Q: The target is a bacterial HIT domain-containing protein: MAQGESAVTDPACKACRGTWPRADHFVADLGLSKVYLHDDQFFPGWTVVVLQRHAAELFQLAPTERFQLIEEVNRVAKTLSEIFQAKKINYELLGNQLPHIHWHLIPRLADDPAPLEPVWRVPHEPVRLSGTPLREQIDRLALALQQVR

The starting binder is a nanobody, numbered sequentially along its chain: EVQLVESGGGLVQPGGSLRLSCAASGFILSLFLIAWFRQAPGKEREGVSGIRWSDGTTYYADSVKGRFTISSDNAKNTVYLQMNSLRPEDTAVYYCARRFPIPGKALDVSVKSYWGKGTLVTVSS

A model of the two together, with the target as the first chain:
Amino acid sequence: MAQGESAVTDPACKACRGTWPRADHFVADLGLSKVYLHDDQFFPGWTVVVLQRHAAELFQLAPTERFQLIEEVNRVAKTLSEIFQAKKINYELLGNQLPHIHWHLIPRLADDPAPLEPVWRVPHEPVRLSGTPLREQIDRLALALQQVR
Amino acid sequence: EVQLVESGGGLVQPGGSLRLSCAASGFILSLFLIAWFRQAPGKEREGVSGIRWSDGTTYYADSVKGRFTISSDNAKNTVYLQMNSLRPEDTAVYYCARRFPIPGKALDVSVKSYWGKGTLVTVSS
Repeated sequence: MAQGESAVTDPACKACRGTWPRADHFVADLGLSKVYLHDDQFFPGWTVVVLQRHAAELFQLAPTERFQLIEEVNRVAKTLSEIFQAKKINYELLGNQLPHIHWHLIPRLADDPAPLEPVWRVPHEPVRLSGTPLREQIDRLALALQQVR
Repeated sequence: EVQLVESGGGLVQPGGSLRLSCAASGFILSLFLIAWFRQAPGKEREGVSGIRWSDGTTYYADSVKGRFTISSDNAKNTVYLQMNSLRPEDTAVYYCARRFPIPGKALDVSVKSYWGKGTLVTVSS
């Protein structure tokens, strides 16, 4: 029998079940994390980096896991900064509604309408991509992530 | 780098037509609102027309409704402004702008934007 490490999962967790984020927004698997485009692109390039195994807190990860996770987050953030010419990346690890570790990486552009506000406080109509624009955005990000190893 | 390059301006007689182009590079048009503004000598810059790329919603200032048509060509990453039935009061430098698609503010000059360099339209007999 194979002696493999089982991924810790929680059957009540929508990230573990694969029902969130949307599968058609999948960008890449980086090893410890999967990368998805956020559903609403009003803030262009908003990306979600989801830890594959279930854990609610960074301090529950082994040091080697934490180091690798932050390196994966850094790789995505650098890619987003270059693609979108971002003035700043916001790095947000929250989890009040979904405790499963996931990062929001949010490029803040020079023409951002509310650059001093967290995105959660900015009222707006969602920008949803579909079809060709969605595929192009995913492909662009996936290719760029390969260049930033 | 974000760039917006306007073209198509010129001298035209009243009642004539011009088609302005805004060629965009360095960003994906489908994520933004693209708008045309104009500024006549000695006047404030004012909104003319805009297109919210994600759903194709168009906006027009009352002074140009029925005469101007905004459109886009995704393959060329370009937005067009077809200007018909031109009048002397349409004389201005026309600027293309990229901005976030803020509800109710498509043609609001106060919204932060990337601006093109402008193209001059002169309507004169």

A: All structures and binding effects here are computed, and only experiments could confirm them.

Q: Would changing phenylalanine 100 to arginine, in CDR3, make the binder better?

A: Probably not; it looks worse, so the starting design remains the baseline. Phe100 sits among the target's Phe42, Phe43, Pro44, Leu109, Asp111, Asp112 and Pro113. The arginine candidate has no reliable modelled placement, but a charged side chain plausibly suits this largely hydrophobic pocket less than a ring does.

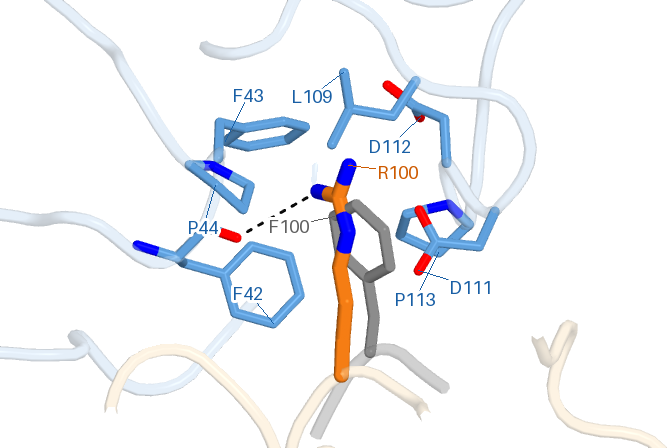
Phenylalanine 100 to arginine near the target's Phe42, Phe43 and Pro44, with the old side chain gray, the new one orange and target residues blue. Throughout, dashed lines are the polar contacts of just the one model drawn; the text follows the consensus of the predictions, so the two can differ.

Q: Would a candidate with serine 54 to tyrosine, in CDR2, bind better or worse than the baseline?

A: Better, by prediction, and it becomes the baseline. Serine only grazes the target's Val127, whereas tyrosine lies against both Val127 and Leu129. Covering these nonpolar side chains probably outweighs a contact lost elsewhere, between the binder's Ile102 and the target's Pro113.

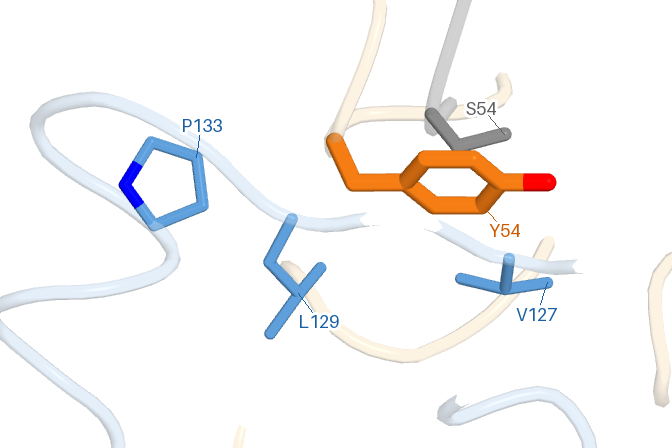
Serine 54 to tyrosine, with the target's Val127, Leu129 and Pro133.

Q: Which way does affinity move with tyrosine 54 to lysine, arginine 98 to lysine and serine 113 to aspartate together?

A: Sharply downward in the prediction, so the baseline stays. Tyr54 covers the target's Val127 and Leu129, while in CDR3 Arg98 forms a salt bridge with the target's Asp111 and Ser113 brushes it. The candidate has no dependable pose. Losing the ring, altering the bridge or placing an acid near Asp111 could each contribute.

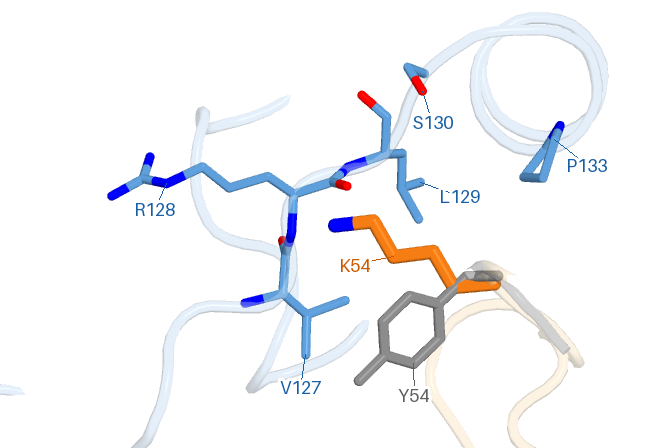
Tyrosine 54 to lysine, overlaid on the earlier design's pose, near the target's Val127, Arg128 and Leu129.

Q: What happens to binding when the binder carries lysine 112 to proline, in CDR3?

A: It probably stays level, and the change is not kept. Proline rests against the target's Asp111 as lysine does, and the binder's Ile102 regains the target's Pro113. The lysine's charge seems dispensable, even beside an acid.

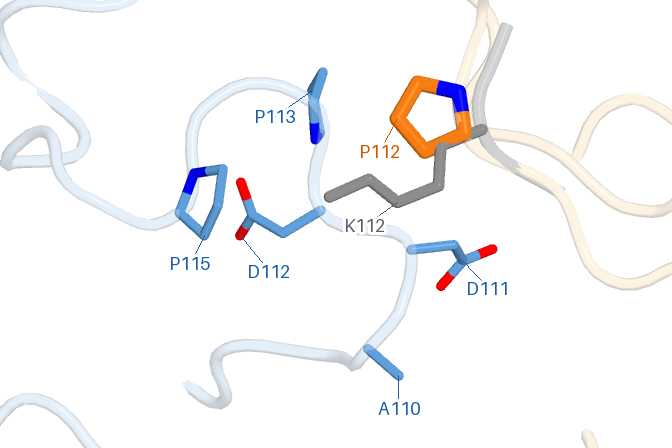
Lysine 112 to proline, near the target's Asp111, Asp112 and Pro113.

Q: Would serine 30 to glycine and leucine 31 to glycine in CDR1, plus tyrosine 114 to methionine in CDR3, improve the binder?

A: Probably, yes, and all three enter the baseline. Leu31 leans on the target's Pro44, Phe84, Leu129 and Gln137, but Gly31 only skims Val127 and Leu129. Position 30 shifts its faint contacts from Pro133 and Glu136 to Leu129 and Gln137, and Met114 touches Asp111 more lightly than tyrosine does.

Meanwhile, the binder's Ile28 gains the target's Ile83 and Gln137, and its Val2 reaches Gln85. The glycines may let CDR1 settle differently, though no single change can take the credit.

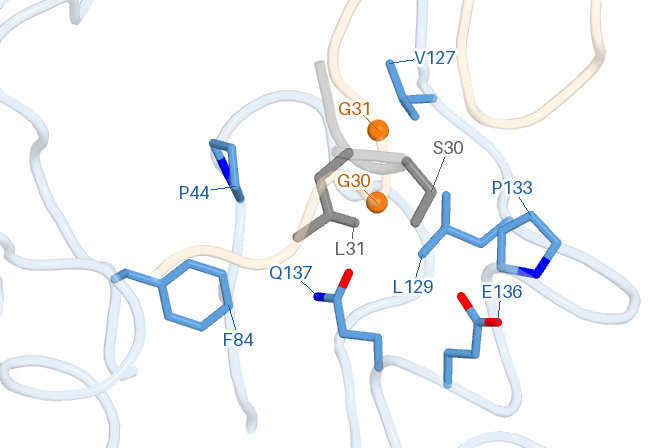
Serine 30 to glycine and leucine 31 to glycine, near the target's Pro44, Phe84, Leu129 and Gln137.

Q: Would phenylalanine 32 to leucine, in CDR1, bind better or worse than the baseline?

A: Neither; the prediction is about the same, so Phe32 stays. Its ring meets the target's Pro44 and Leu109, while leucine keeps only Pro44. A smaller hydrophobic side chain appears sufficient here.

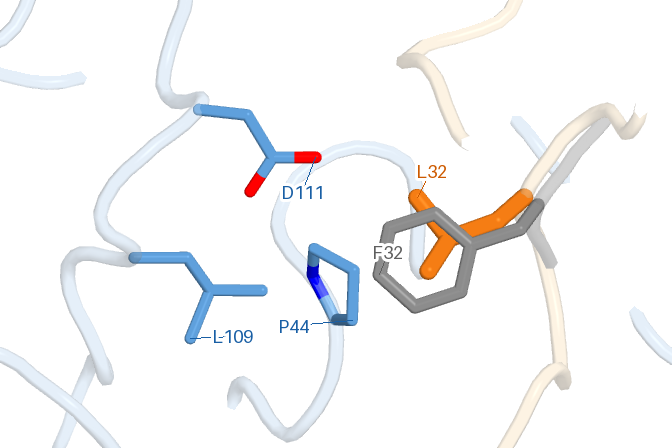
Phenylalanine 32 to leucine, with the target's Pro44, Leu109 and Asp111.

Q: Which direction does affinity take with phenylalanine 27 to isoleucine, also in CDR1?

A: Upward, as modelled, and this becomes the baseline. Phenylalanine just brushes the target's Ile83 and Arg140, and isoleucine makes no consistent contact with the target, so the contacts do not explain the gain.

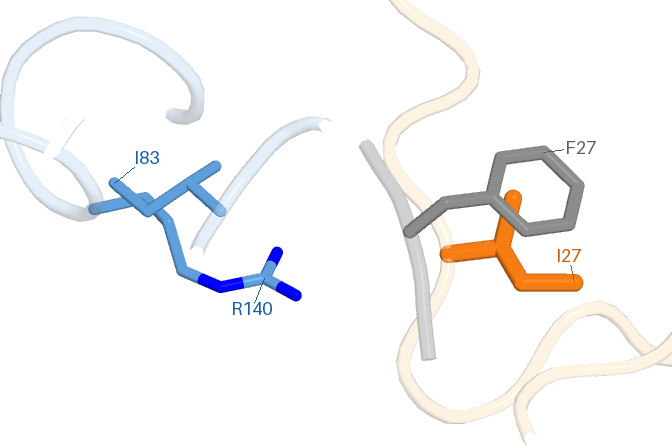
Phenylalanine 27 to isoleucine, with the target's Ile83 and Arg140.

Q: What happens to binding with tyrosine 54 to arginine?

A: It probably deteriorates badly, and Tyr54 is retained. Tyrosine covers the target's Val127 and Leu129, while the arginine candidate cannot be placed with confidence. A charged group is likely a poor partner for that nonpolar patch, and the target's nearby Arg128 might repel it.

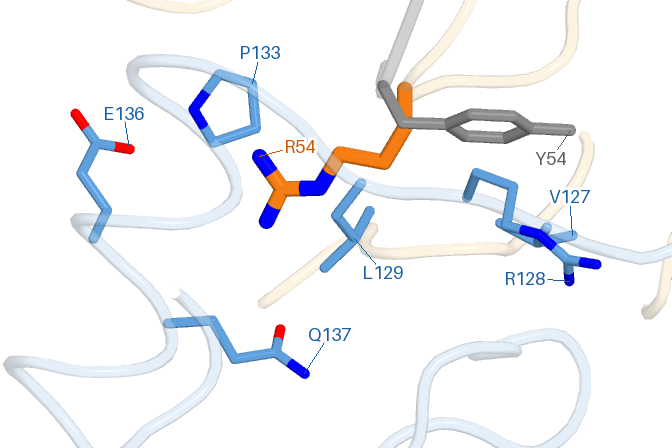
Tyrosine 54 to arginine, near the target's Val127, Arg128 and Leu129.

Q: With Ile27 in place, would phenylalanine 32 to leucine make the binder better?

A: Probably not; it looks unchanged, and the baseline stands. Leucine again holds the target's Pro44 and lets go of Leu109, and this time the binder's Val2 also loses the target's Gln85. Neither loss seems to matter much.

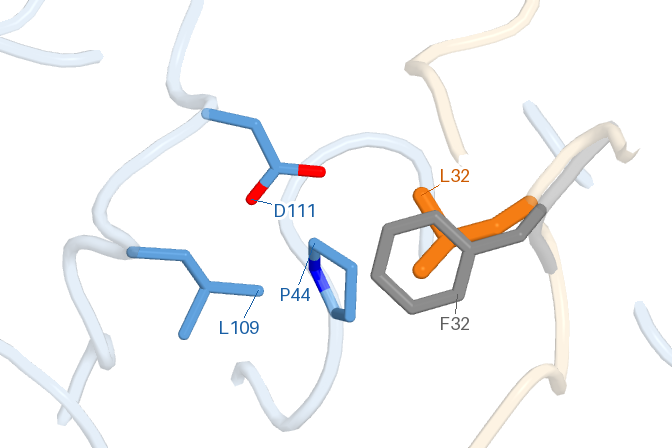
Phenylalanine 32 to leucine, beside the target's Pro44, Leu109 and Asp111.

Q: Would the phenylalanine 100 to leucine candidate bind better or worse than the baseline?

A: Far worse, by prediction, so it is set aside. Leucine still meets the target's Phe42, Pro44 and Pro113 but gives up Phe43, Leu109, Asp111 and Asp112. Being hydrophobic is apparently not enough; this pocket seems to need the breadth of a flat ring.

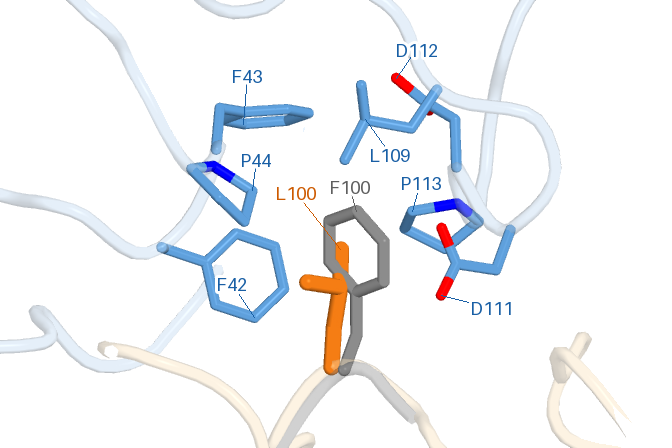
Phenylalanine 100 to leucine, near the target's Phe42, Phe43, Pro44 and Pro113.

Q: Where does affinity go with glycine 30 to aspartate, glycine 31 to leucine and tyrosine 54 to arginine?

A: Steeply downward in the model, and none is kept. The baseline's glycines lie lightly against the target around Leu129 and Gln137, with Tyr54 on Val127 and Leu129; the candidate has no trustworthy pose. Arg54 alone already brings a large predicted loss, so this says little about the CDR1 changes.

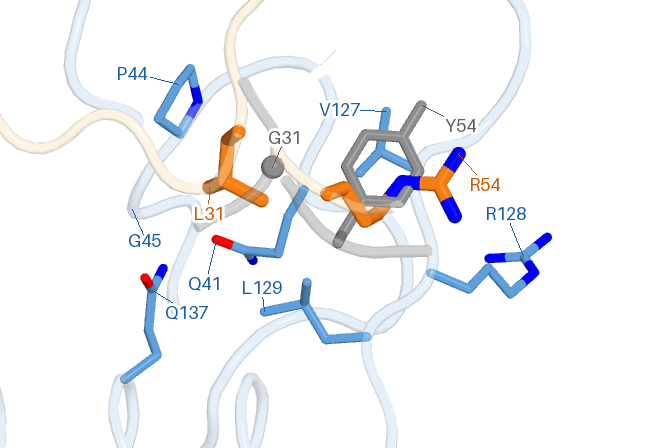
Glycine 31 to leucine and tyrosine 54 to arginine, near the target's Pro44, Val127, Leu129 and Gln137.

Q: What happens to binding when the binder carries isoleucine 27 to glutamine?

A: It probably holds steady, and Ile27 stays. Isoleucine has no lasting target contact, and glutamine merely grazes the target's Arg140. The binder's Lys112 also gains a hydrogen bond to the backbone of the target's Asp112, without evident benefit. Position 27 seems to tolerate a polar side chain.

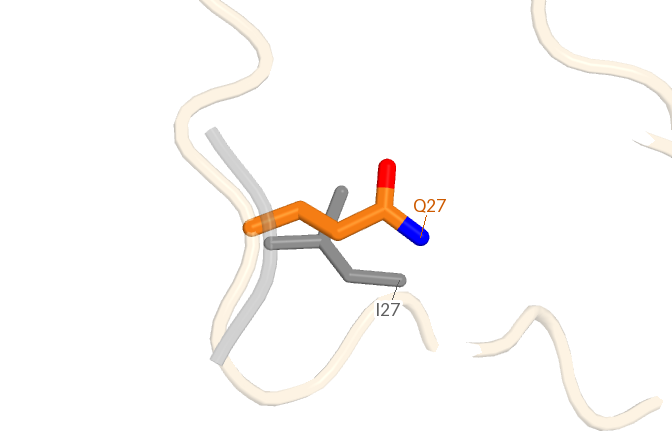
Isoleucine 27 to glutamine, with no target residue close enough to draw.

Q: On the present baseline, would phenylalanine 100 to arginine be an improvement?

A: Probably not; it looks worse, and Phe100 remains. Arginine forms a salt bridge with the target's Asp111, hydrogen bonds to the backbones of Phe42 and Asp111, and lies against Phe42 and Pro113. However, it loses the ring's packing with Phe43, Pro44, Leu109 and Asp112.

Elsewhere, the binder's Pro101 gains the target's Val127 and its Lys112 bonds to the Asp112 backbone, while its Ile28 and Phe32 lose Ile83 and Leu109, respectively. The new polar bonds apparently cannot repay the lost packing.

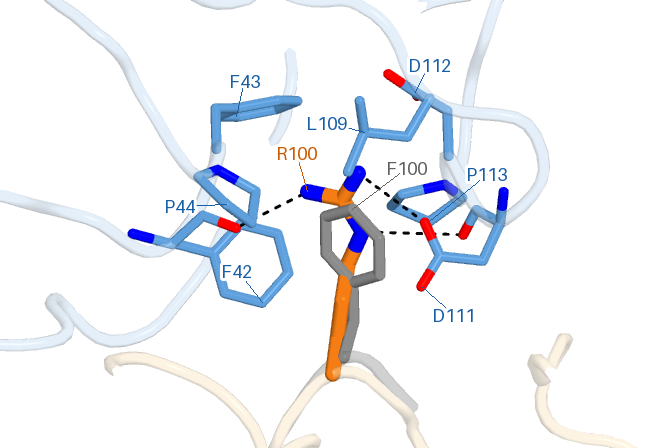
Phenylalanine 100 to arginine, near the target's Phe42, Asp111 and Pro113.

Q: Would phenylalanine 100 to aspartate bind better or worse than the baseline?

A: Much worse, according to the prediction, so the baseline holds. No reliable pose emerges. Aspartate is probably too short to fill the ring's place by the target's Phe42, Phe43 and Pro44, and it would bring negative charge near Asp111 and Asp112.

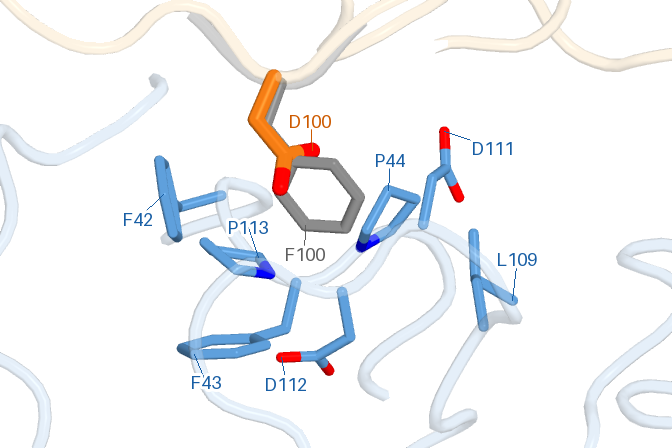
Phenylalanine 100 to aspartate, overlaid on the earlier design's pose, near the target's Phe42, Asp111 and Asp112.

Q: How does affinity move with glycine 26 to aspartate, arginine 52 to glycine and serine 113 to arginine?

A: Far downward, as computed, and all are dropped. In CDR1, Asp26 turns a faint touch on the target's Arg140 into a salt bridge. In CDR2, Gly52 gives up the salt bridge to the target's Glu125. Arg113, like serine, only brushes Asp111.

The binder's Glu1, Leu29 and Tyr54 gain the target's Gln85, Phe84 and Pro133, respectively, while its Val2 loses Gln85 and its Ile28 loses Ile83 and Phe84. Removing Arg52 is a plausible cause, but these changes are not tested separately.

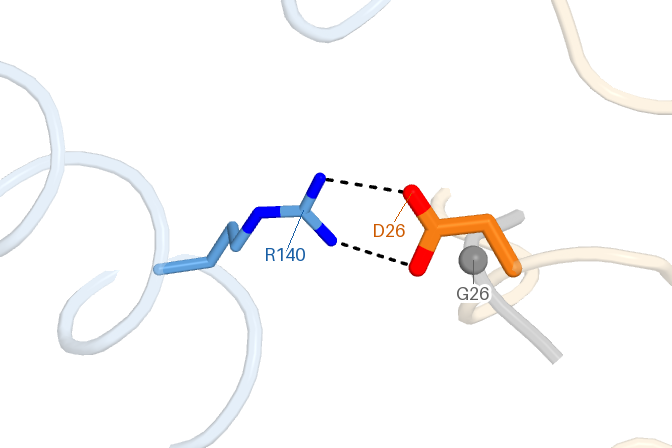
Glycine 26 to aspartate, with the target's Arg140.

Q: What happens to binding with tyrosine 54 back to serine?

A: It probably weakens, so tyrosine stays. Firm contact with the target's Val127 and Leu129 gives way to glancing touches on those residues, Arg128 and Pro133. This supports the idea that the ring's coverage matters, although serine costs less than arginine.

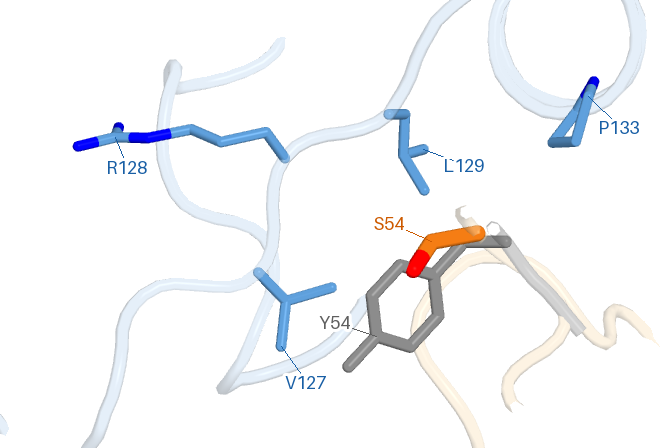
Tyrosine 54 to serine, with the target's Val127, Arg128, Leu129 and Pro133.

Q: Which design is best overall?

A: The one carrying phenylalanine 27 to isoleucine, serine 30 and leucine 31 to glycine, serine 54 to tyrosine, and tyrosine 114 to methionine. It is predicted to bind far better than the start, with moderate confidence in the modelled interface.

Its sequence is: EVQLVESGGGLVQPGGSLRLSCAASGIILGGFLIAWFRQAPGKEREGVSGIRWYDGTTYYADSVKGRFTISSDNAKNTVYLQMNSLRPEDTAVYYCARRFPIPGKALDVSVKSMWGKGTLVTVSS

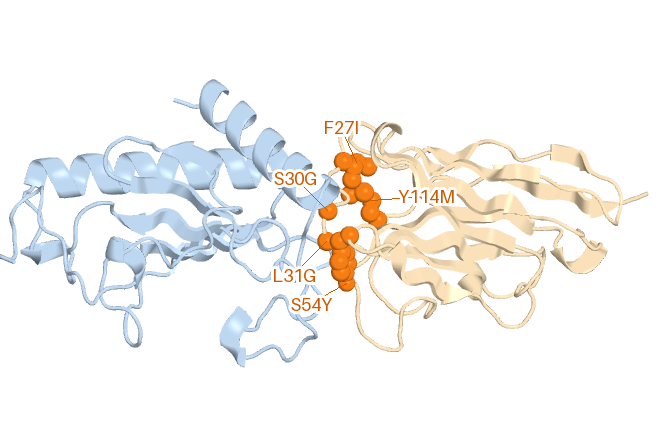
The final complex, with the target pale blue, the binder pale orange and side chains that differ from the start as orange spheres.

Q: What does this target want from a binder?

A: The predictions favor aromatic rings at two binder positions: phenylalanine at 100, in the target's pocket around Phe42, Phe43, Pro44 and Leu109, and tyrosine at 54, over its Val127 and Leu129. The binder's Arg52 and Arg98 pair with the target's Glu125 and Asp111 and look worth keeping, though neither is changed alone. Its Ile28 adds packing against the target's Ile83, Phe84 and Arg140.

Glycines at binder positions 30 and 31 are favored as a set with Met114. Position 27 does better with isoleucine or glutamine than phenylalanine, 32 accepts phenylalanine or leucine, and 112 accepts lysine or proline. The predictions argue against smaller or charged side chains at 54 and 100, even where a new salt bridge forms.